# Substitutions in a nanobody designed against an Abiotrophia redoxin family protein

The target is a redoxin family protein from Abiotrophia.

Target sequence: MSHFTRKFWQVLGLVSLSSGCLAACQPHQEASNANKTASATQTNTSSQKQEAGQSLSGTFQDIHGKTYKLEDLRGKKVYIKFWASWCSICLAGLKDVDALADESNQGNDVVVLSMVAPEIRNEKPLADFTKWFSGLDYTHLPVLVDQSGDFMKQLGVVAYPTSAFINSKGELVKVQLGHMDRQSVLDQLASMD

Starting nanobody (VHH), numbered sequentially rather than by an antibody scheme: QVQLVESGGGLVQAGGTLKLSCAASGSTSDIAMMAWYRQAPGKQRELVASITILGFTNYADSVKGRFTISKDNAENTLYLRMNSLKPEDTAVYYCKAYDFTRDYPEEYWGQGTQVTVSS

Structure prediction before any mutation:
């Protein structure tokens, strides 16, 4: 009887190193519990496939149950930060992203979002994540849930933090692995349609 | 649980073209990104190009405009078309795959294929 054991890997080596960027967090090397299937039923949240060369689509809930459809964001540029609660580099940058969300999400042509994947890559279960996040007092940043992990997988989010930039037509323009400072985010948003 | 096998390396004159292939087998449905790396003698292994499931690509500055990464999802095969080759492109070229699982991502490497560009 052979028991197949997963290797534990640091994620840092999975990131492009073209400019010496090093601000990617890795999950711990501990095996997590089995899949939890007790999530709230959302018919469109976990199964949406992206098509190469097409506008991104999908319906997500944030940690508070508010629904976001990517299709409804056409006409606006979208920034999404992918992160995890155990990622110290991510946490160090949350204040700036929350401030960007405050500045942008009130009728501007830019939408600032973030996304987490509960129970994936050592992330907390959704209820525990929500309780933990409420203690941080970041009230402007939407925290969307990639419940299946499929959206992150399709965008190539192999490390945290990762930034994705979506133009006003809903097309993915850039995926940057590693930390991006506020000015770099603003410059990228300014340069795209 | 993913195996990667490179092919298509060889000797070529400067200014020439090569096409590398990397066949992926095993548990390929969890692969989130694939890449080509290279290692010249006495140098560190460096990223050449990467591609995601959605076809989003990234290139090292030294190869941008000359090399093209692509993937055939039906055949689980990664390609690198290398045009306008230079002697400094001489290296062992490695295929890499990153999986995406519920636990931890794993990295998979091929054994490499030699590319030699003569002047």

All structures and changes in binding described here are computed predictions, and none has been checked by experiment.

## P105I

The CDR3 substitution P105I is predicted to improve binding over the starting design. Binder Pro105 rests against target Arg121, whereas isoleucine reaches both Arg121 and Val158, so added nonpolar contact may explain the gain. The nanobody moves somewhat, giving up the backbone hydrogen bond from its Ser29 to target Lys153 and the contacts of its Tyr98 and Phe100 with target Leu14 and Ile120, respectively. This mutant becomes the baseline.

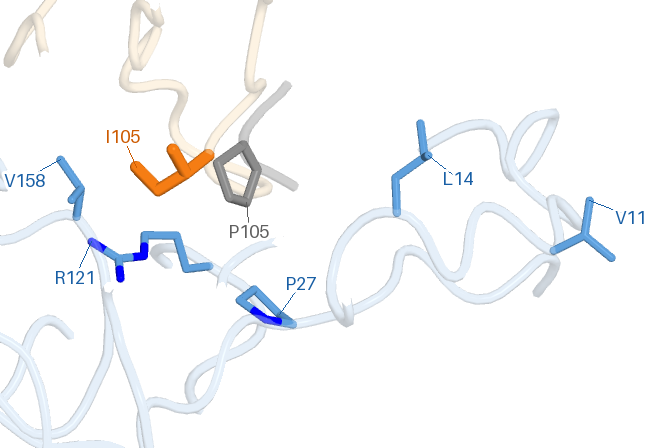
P105I with the old side chain in gray, the new one in orange, and target residues, including Arg121 and Val158, in blue. Only one of the repeated predictions is pictured each time, with dashes for its possible hydrogen bonds; some don't hold up in repeat predictions, and the text doesn't count them.

## I53R

The CDR2 mutant I53R is predicted to bind better than the baseline. Binder Ile53 contacts target Lys153, while arginine, in a new binding orientation, lies against both Lys153 and Gln154. This brings two positive charges close together, but the reach of the long, flexible side chain may outweigh the repulsion. Arg53 is carried forward.

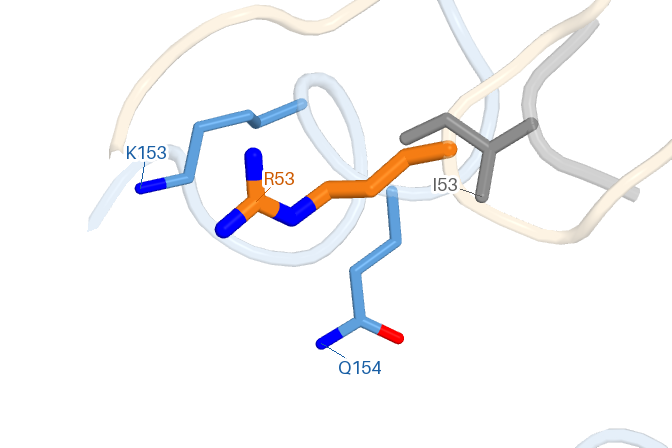
I53R beside target Lys153 and Gln154.

## Y104E

Y104E, in CDR3, is predicted to leave binding essentially unchanged. Although the nanobody docks differently, tyrosine and glutamate both only graze target Arg121. The new negative charge forms no salt bridge with that arginine, and the ring appears dispensable. The baseline keeps Tyr104.

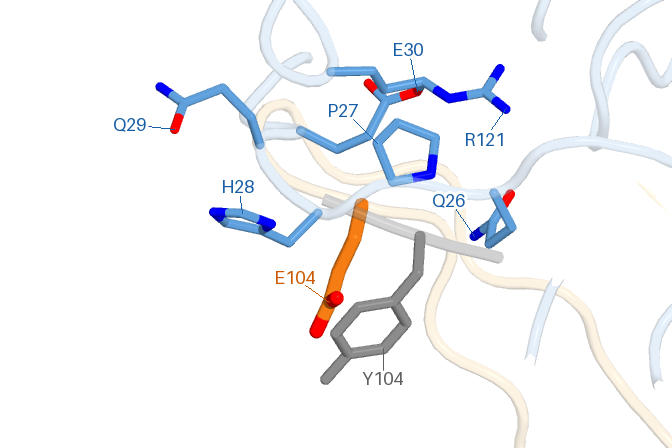
Y104E with target Arg121 and the stretch from Gln26 to Glu30.

## R53T+Y104A+I105Y

R53T+Y104A+I105Y is predicted to impair binding severely. In the rearranged complex, the short binder Thr53 scarcely reaches target Lys153 and Gln154, against which arginine was well seated. Binder Ala104 stays marginal to target Arg121, and Tyr105 retains isoleucine's contacts with target Arg121 and Val158. Lost packing at position 53 is a plausible cause, but the three effects cannot be separated. None of the substitutions is kept.

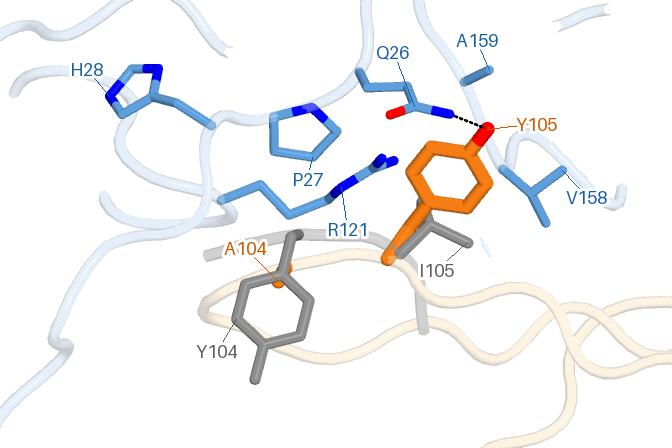
I105Y and Y104A near target Gln26, Pro27, His28, Arg121 and Val158.

## F56L+Y98H+Y104S

The mutant F56L+Y98H+Y104S is predicted to bind worse and is set aside. The docking geometry changes, yet each position keeps its partners: binder Leu56 lies along target Leu172 to Val175, binder His98 meets target Val158, and binder Ser104 brushes target Arg121. The contacts therefore do not explain the loss. Smaller side chains at 56 and 98 might cover these surfaces less fully, although neither substitution is tested alone.

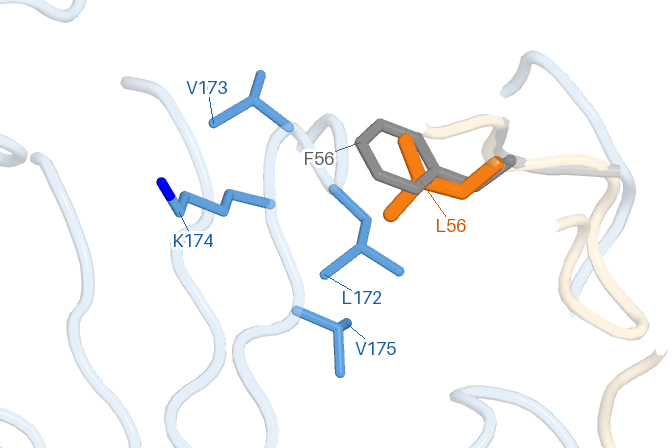
F56L against target Leu172, Val173, Lys174 and Val175, with the baseline nanobody superimposed on the mutant's placement.

## Y59F

Predicted binding is about the same with Y59F, in CDR2. Binder Tyr59 has a backbone hydrogen bond with target Thr37, whereas phenylalanine, which lacks the hydroxyl, has no persistent partner once the nanobody resettles. That bond seems to contribute little, and the baseline is retained.

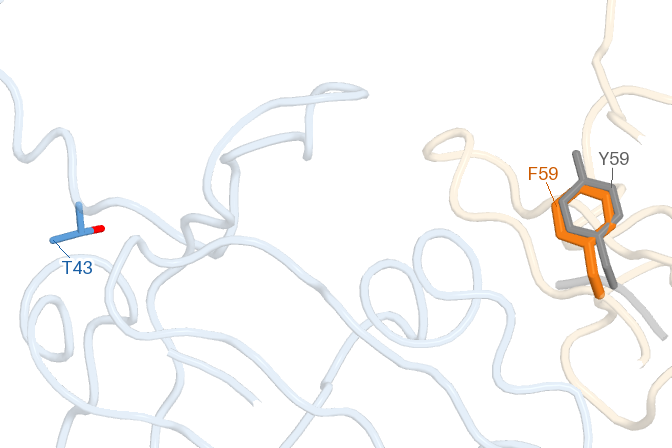
Y59F with target Thr43.

## D30M+Y98K+F100N

With D30M+Y98K+F100N, the nanobody is predicted to bind far worse. The mutant cannot be placed reliably on the target, so its contacts are unknown. In the baseline, binder Asp30 forms a salt bridge with target Lys153, binder Tyr98 covers target Val158, and binder Phe100 sits against target Gly149, Met152 and Lys153. Removing the negative charge and both rings probably strips away important anchors, though no single substitution can be blamed. All three are discarded.

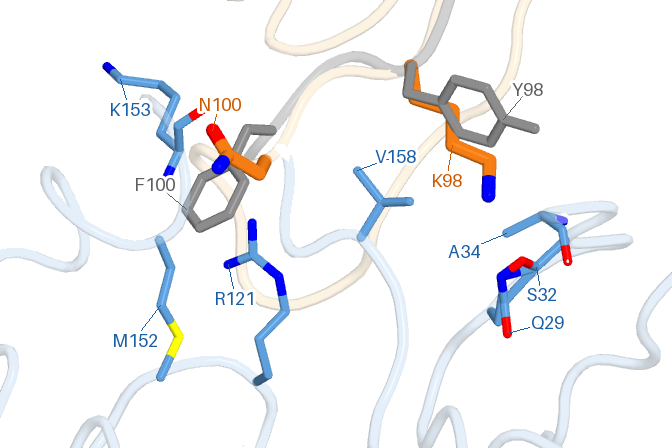
F100N and Y98K, overlaid on the baseline's placement, with target residues including Arg121, Met152, Lys153 and Val158.

## N58D

N58D, in CDR2, is predicted to improve binding. Binder Asn58 makes only glancing contact with target Thr37, Ala38 and Val175, and aspartate has no lasting contact in the reoriented complex. The substitution adds a negative charge with almost no change in size, but direct contacts do not account for the benefit. Asp58 joins the baseline.

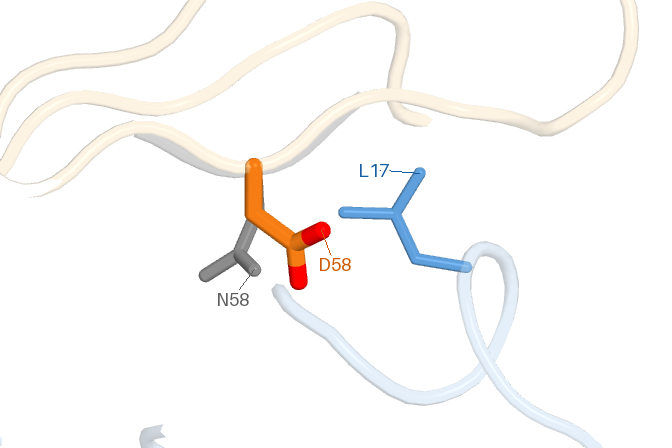
N58D with target Leu17, the preceding baseline superimposed on the mutant's placement.

## R53Y

The mutant R53Y is predicted to bind much worse. Binder Arg53 lies against target Lys153 and Gln154, and tyrosine keeps only Gln154. As the nanobody shifts, its Met33 gains target Leu177, but its Leu54 loses a main-chain hydrogen bond with target Gln154 and its Phe56 loses target Leu172. A rigid ring may fit here less readily than a flexible chain, disturbing the neighbouring CDR2 contacts. Arg53 stays.

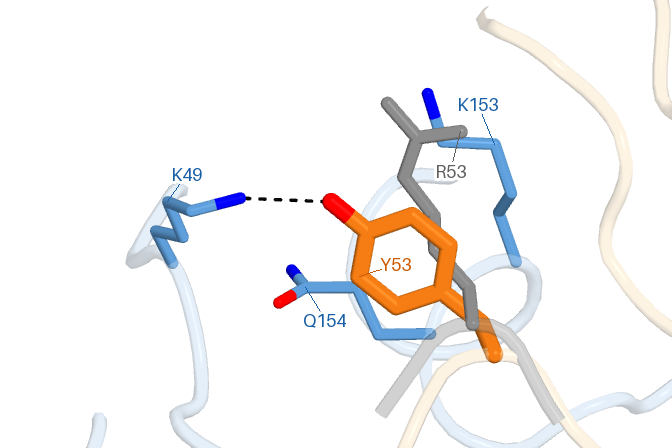
R53Y near target Lys49, Lys153 and Gln154.

## M33I+L54P+Y59N

M33I+L54P+Y59N is predicted to impair binding greatly, and no dependable model of the complex emerges. In the baseline, binder Met33 contacts target Val158, while binder Tyr59 has no regular partner. Binder Leu54 nestles among target Gln50, Glu51, Ala52 and Gln154, with main-chain hydrogen bonds to Ala52 and Gln154. Proline lacks an amide hydrogen and restricts the backbone, so it could disrupt this pairing, although the other substitutions may also contribute. The baseline stands.

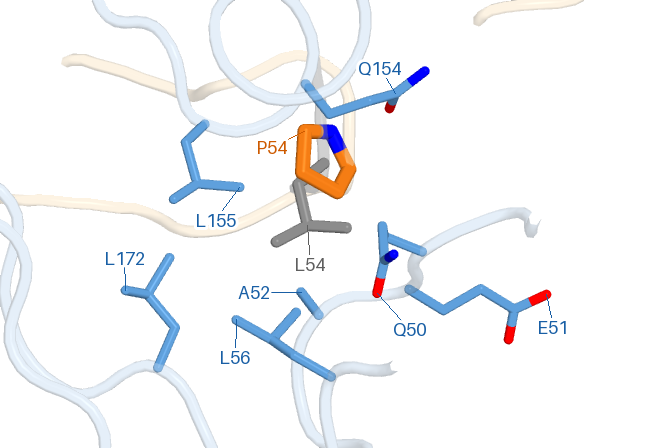
L54P, overlaid on the baseline's placement, among target residues including Gln50, Glu51, Ala52 and Gln154.

## T57A

T57A is predicted to have no appreciable effect on binding. The nanobody moves a little, but neither threonine nor alanine at this CDR2 position engages the target consistently, which fits the neutral outcome. The mutant does not replace the baseline.

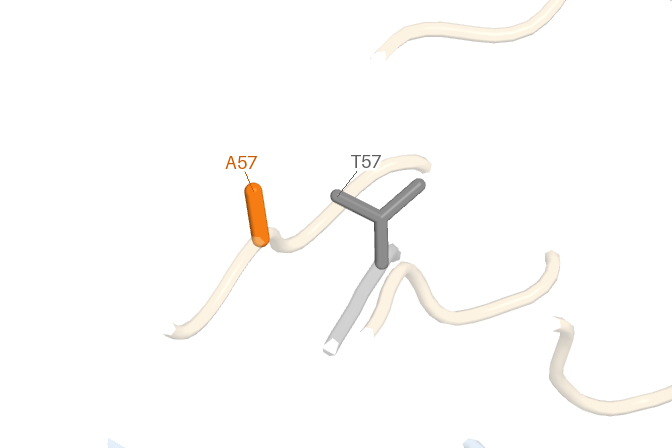
T57A, with no target residue near enough to be shown.

## E107Y

The CDR3 mutant E107Y is predicted to bind far worse and is dropped. Binder Glu107 has no stable target contact, and tyrosine merely skims target Gln26 and Val158 in a shifted complex. These contacts leave so large a loss unexplained; an indirect effect of charge or bulk on the loop is possible.

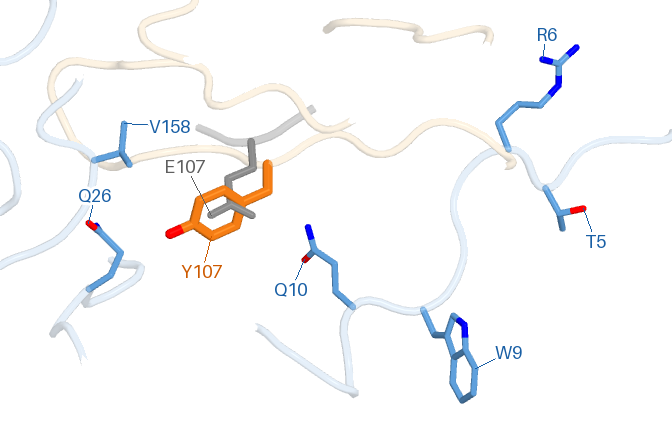
E107Y with target residues including Trp9, Gln10, Gln26 and Val158.

## R53A

R53A is predicted to impair binding sharply. Alanine's methyl group hardly reaches target Lys153 and Gln154, and a new hydrogen bond from binder Thr52 to the backbone of target Gln154 does not make up the difference. Taken with isoleucine and tyrosine, this suggests that position 53 benefits from length and flexibility together, though a role for charge is not excluded. The baseline keeps arginine.

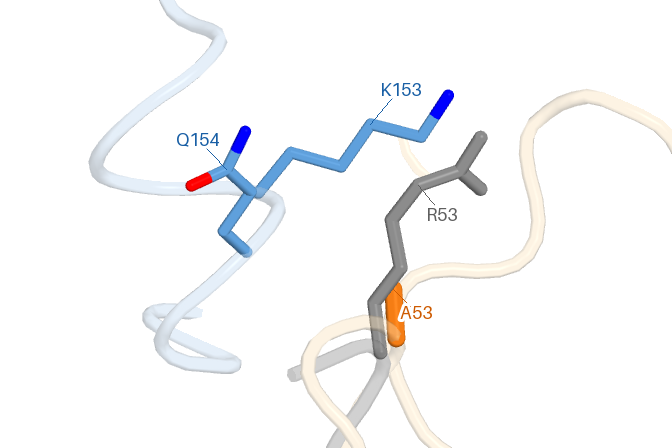
R53A beside target Lys153 and Gln154.

## I105L

The mutant I105L is predicted to bind much worse. Leucine keeps target Val158 and gains a backbone hydrogen bond with target His28, but loses isoleucine's contact with target Arg121. Binder Phe56 also slips away from target Val175. Because the two side chains are isomers, shape probably matters more than hydrophobicity alone, with branching at the β-carbon perhaps suiting this site. Ile105 is retained.

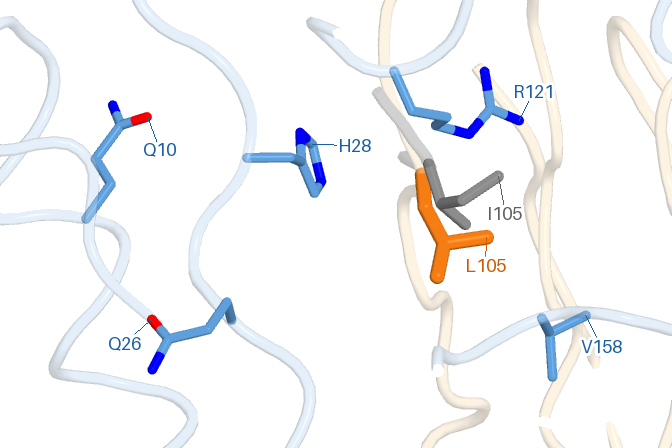
I105L with target residues including His28, Arg121 and Val158.

## T52R+T57A+D103E

T52R+T57A+D103E is predicted to improve binding and becomes the baseline. Binder Thr52 contacts target Leu155 and Gly156; arginine keeps both, extends to target Val175 and donates a hydrogen bond to the Leu155 backbone. Binder Ala57 remains without a steady partner, and Glu103 lightly touches target Arg121 and Asn122, where aspartate grazed only Arg121. With the accompanying shift, binder Leu54 gains target Leu155 and Leu172, while binder Phe56 loses Val175. The contacts make Arg52 a likely contributor, and T57A alone is neutral, but T52R and D103E are not tested separately.

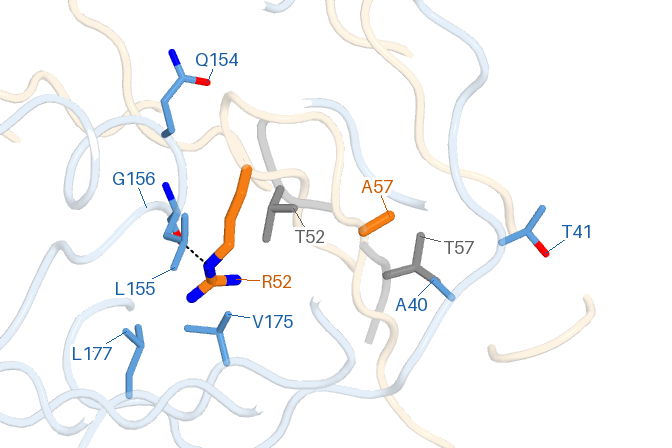
T52R and T57A with target residues including Gln154, Leu155, Gly156 and Val175.

## The resulting design and what the predictions favor

The best design carries T52R+I53R+T57A+N58D+D103E+P105I. It is predicted to bind far better than the starting nanobody, and its interface is modelled with confidence.

Final sequence: QVQLVESGGGLVQAGGTLKLSCAASGSTSDIAMMAWYRQAPGKQRELVASIRRLGFADYADSVKGRFTISKDNAENTLYLRMNSLKPEDTAVYYCKAYDFTREYIEEYWGQGTQVTVSS

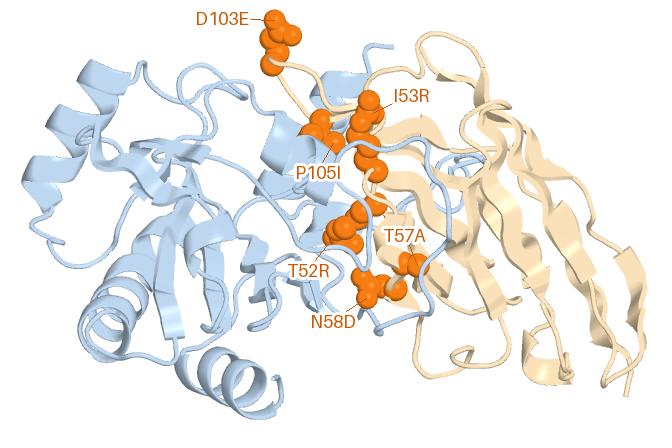
The final complex, with the target in pale blue, the nanobody in pale orange and the side chains that differ from the start as orange spheres.

The predictions favor a binder built around target Met152 to Val158. In CDR2, they favor long, flexible side chains: Arg53 across target Lys153 and Gln154 and, less certainly, Arg52 reaching the backbone of target Leu155. Binder Leu54 supplies nonpolar contact and main-chain pairing with target Ala52 and Gln154, while the ring of binder Phe56 covers target Leu172 to Lys174.

The other loops surround target Lys153 with the acidic Asp30, small Ala32 and aromatic Phe100, and meet target Val158 with the hydrophobic surfaces of Met33, Tyr98 and Ile105. Isoleucine is the preferred residue of those tried at 105, where it also contacts target Arg121, whose backbone pairs with that of binder Arg102. Support for the original residues at binder positions 30, 33, 54, 56, 98 and 100 comes only from contacts and combined substitutions.

The predictions disfavor short or aromatic side chains at binder position 53, leucine at 105, tyrosine at 107, and combinations that put proline at 54 or replace the aromatic residues at 56, 98 and 100. Binder positions 57, 59 and 104 tolerate the single substitutions tried. The preference for Asp58 and Glu107 shows that a binder residue can influence predicted binding without a steady contact of its own.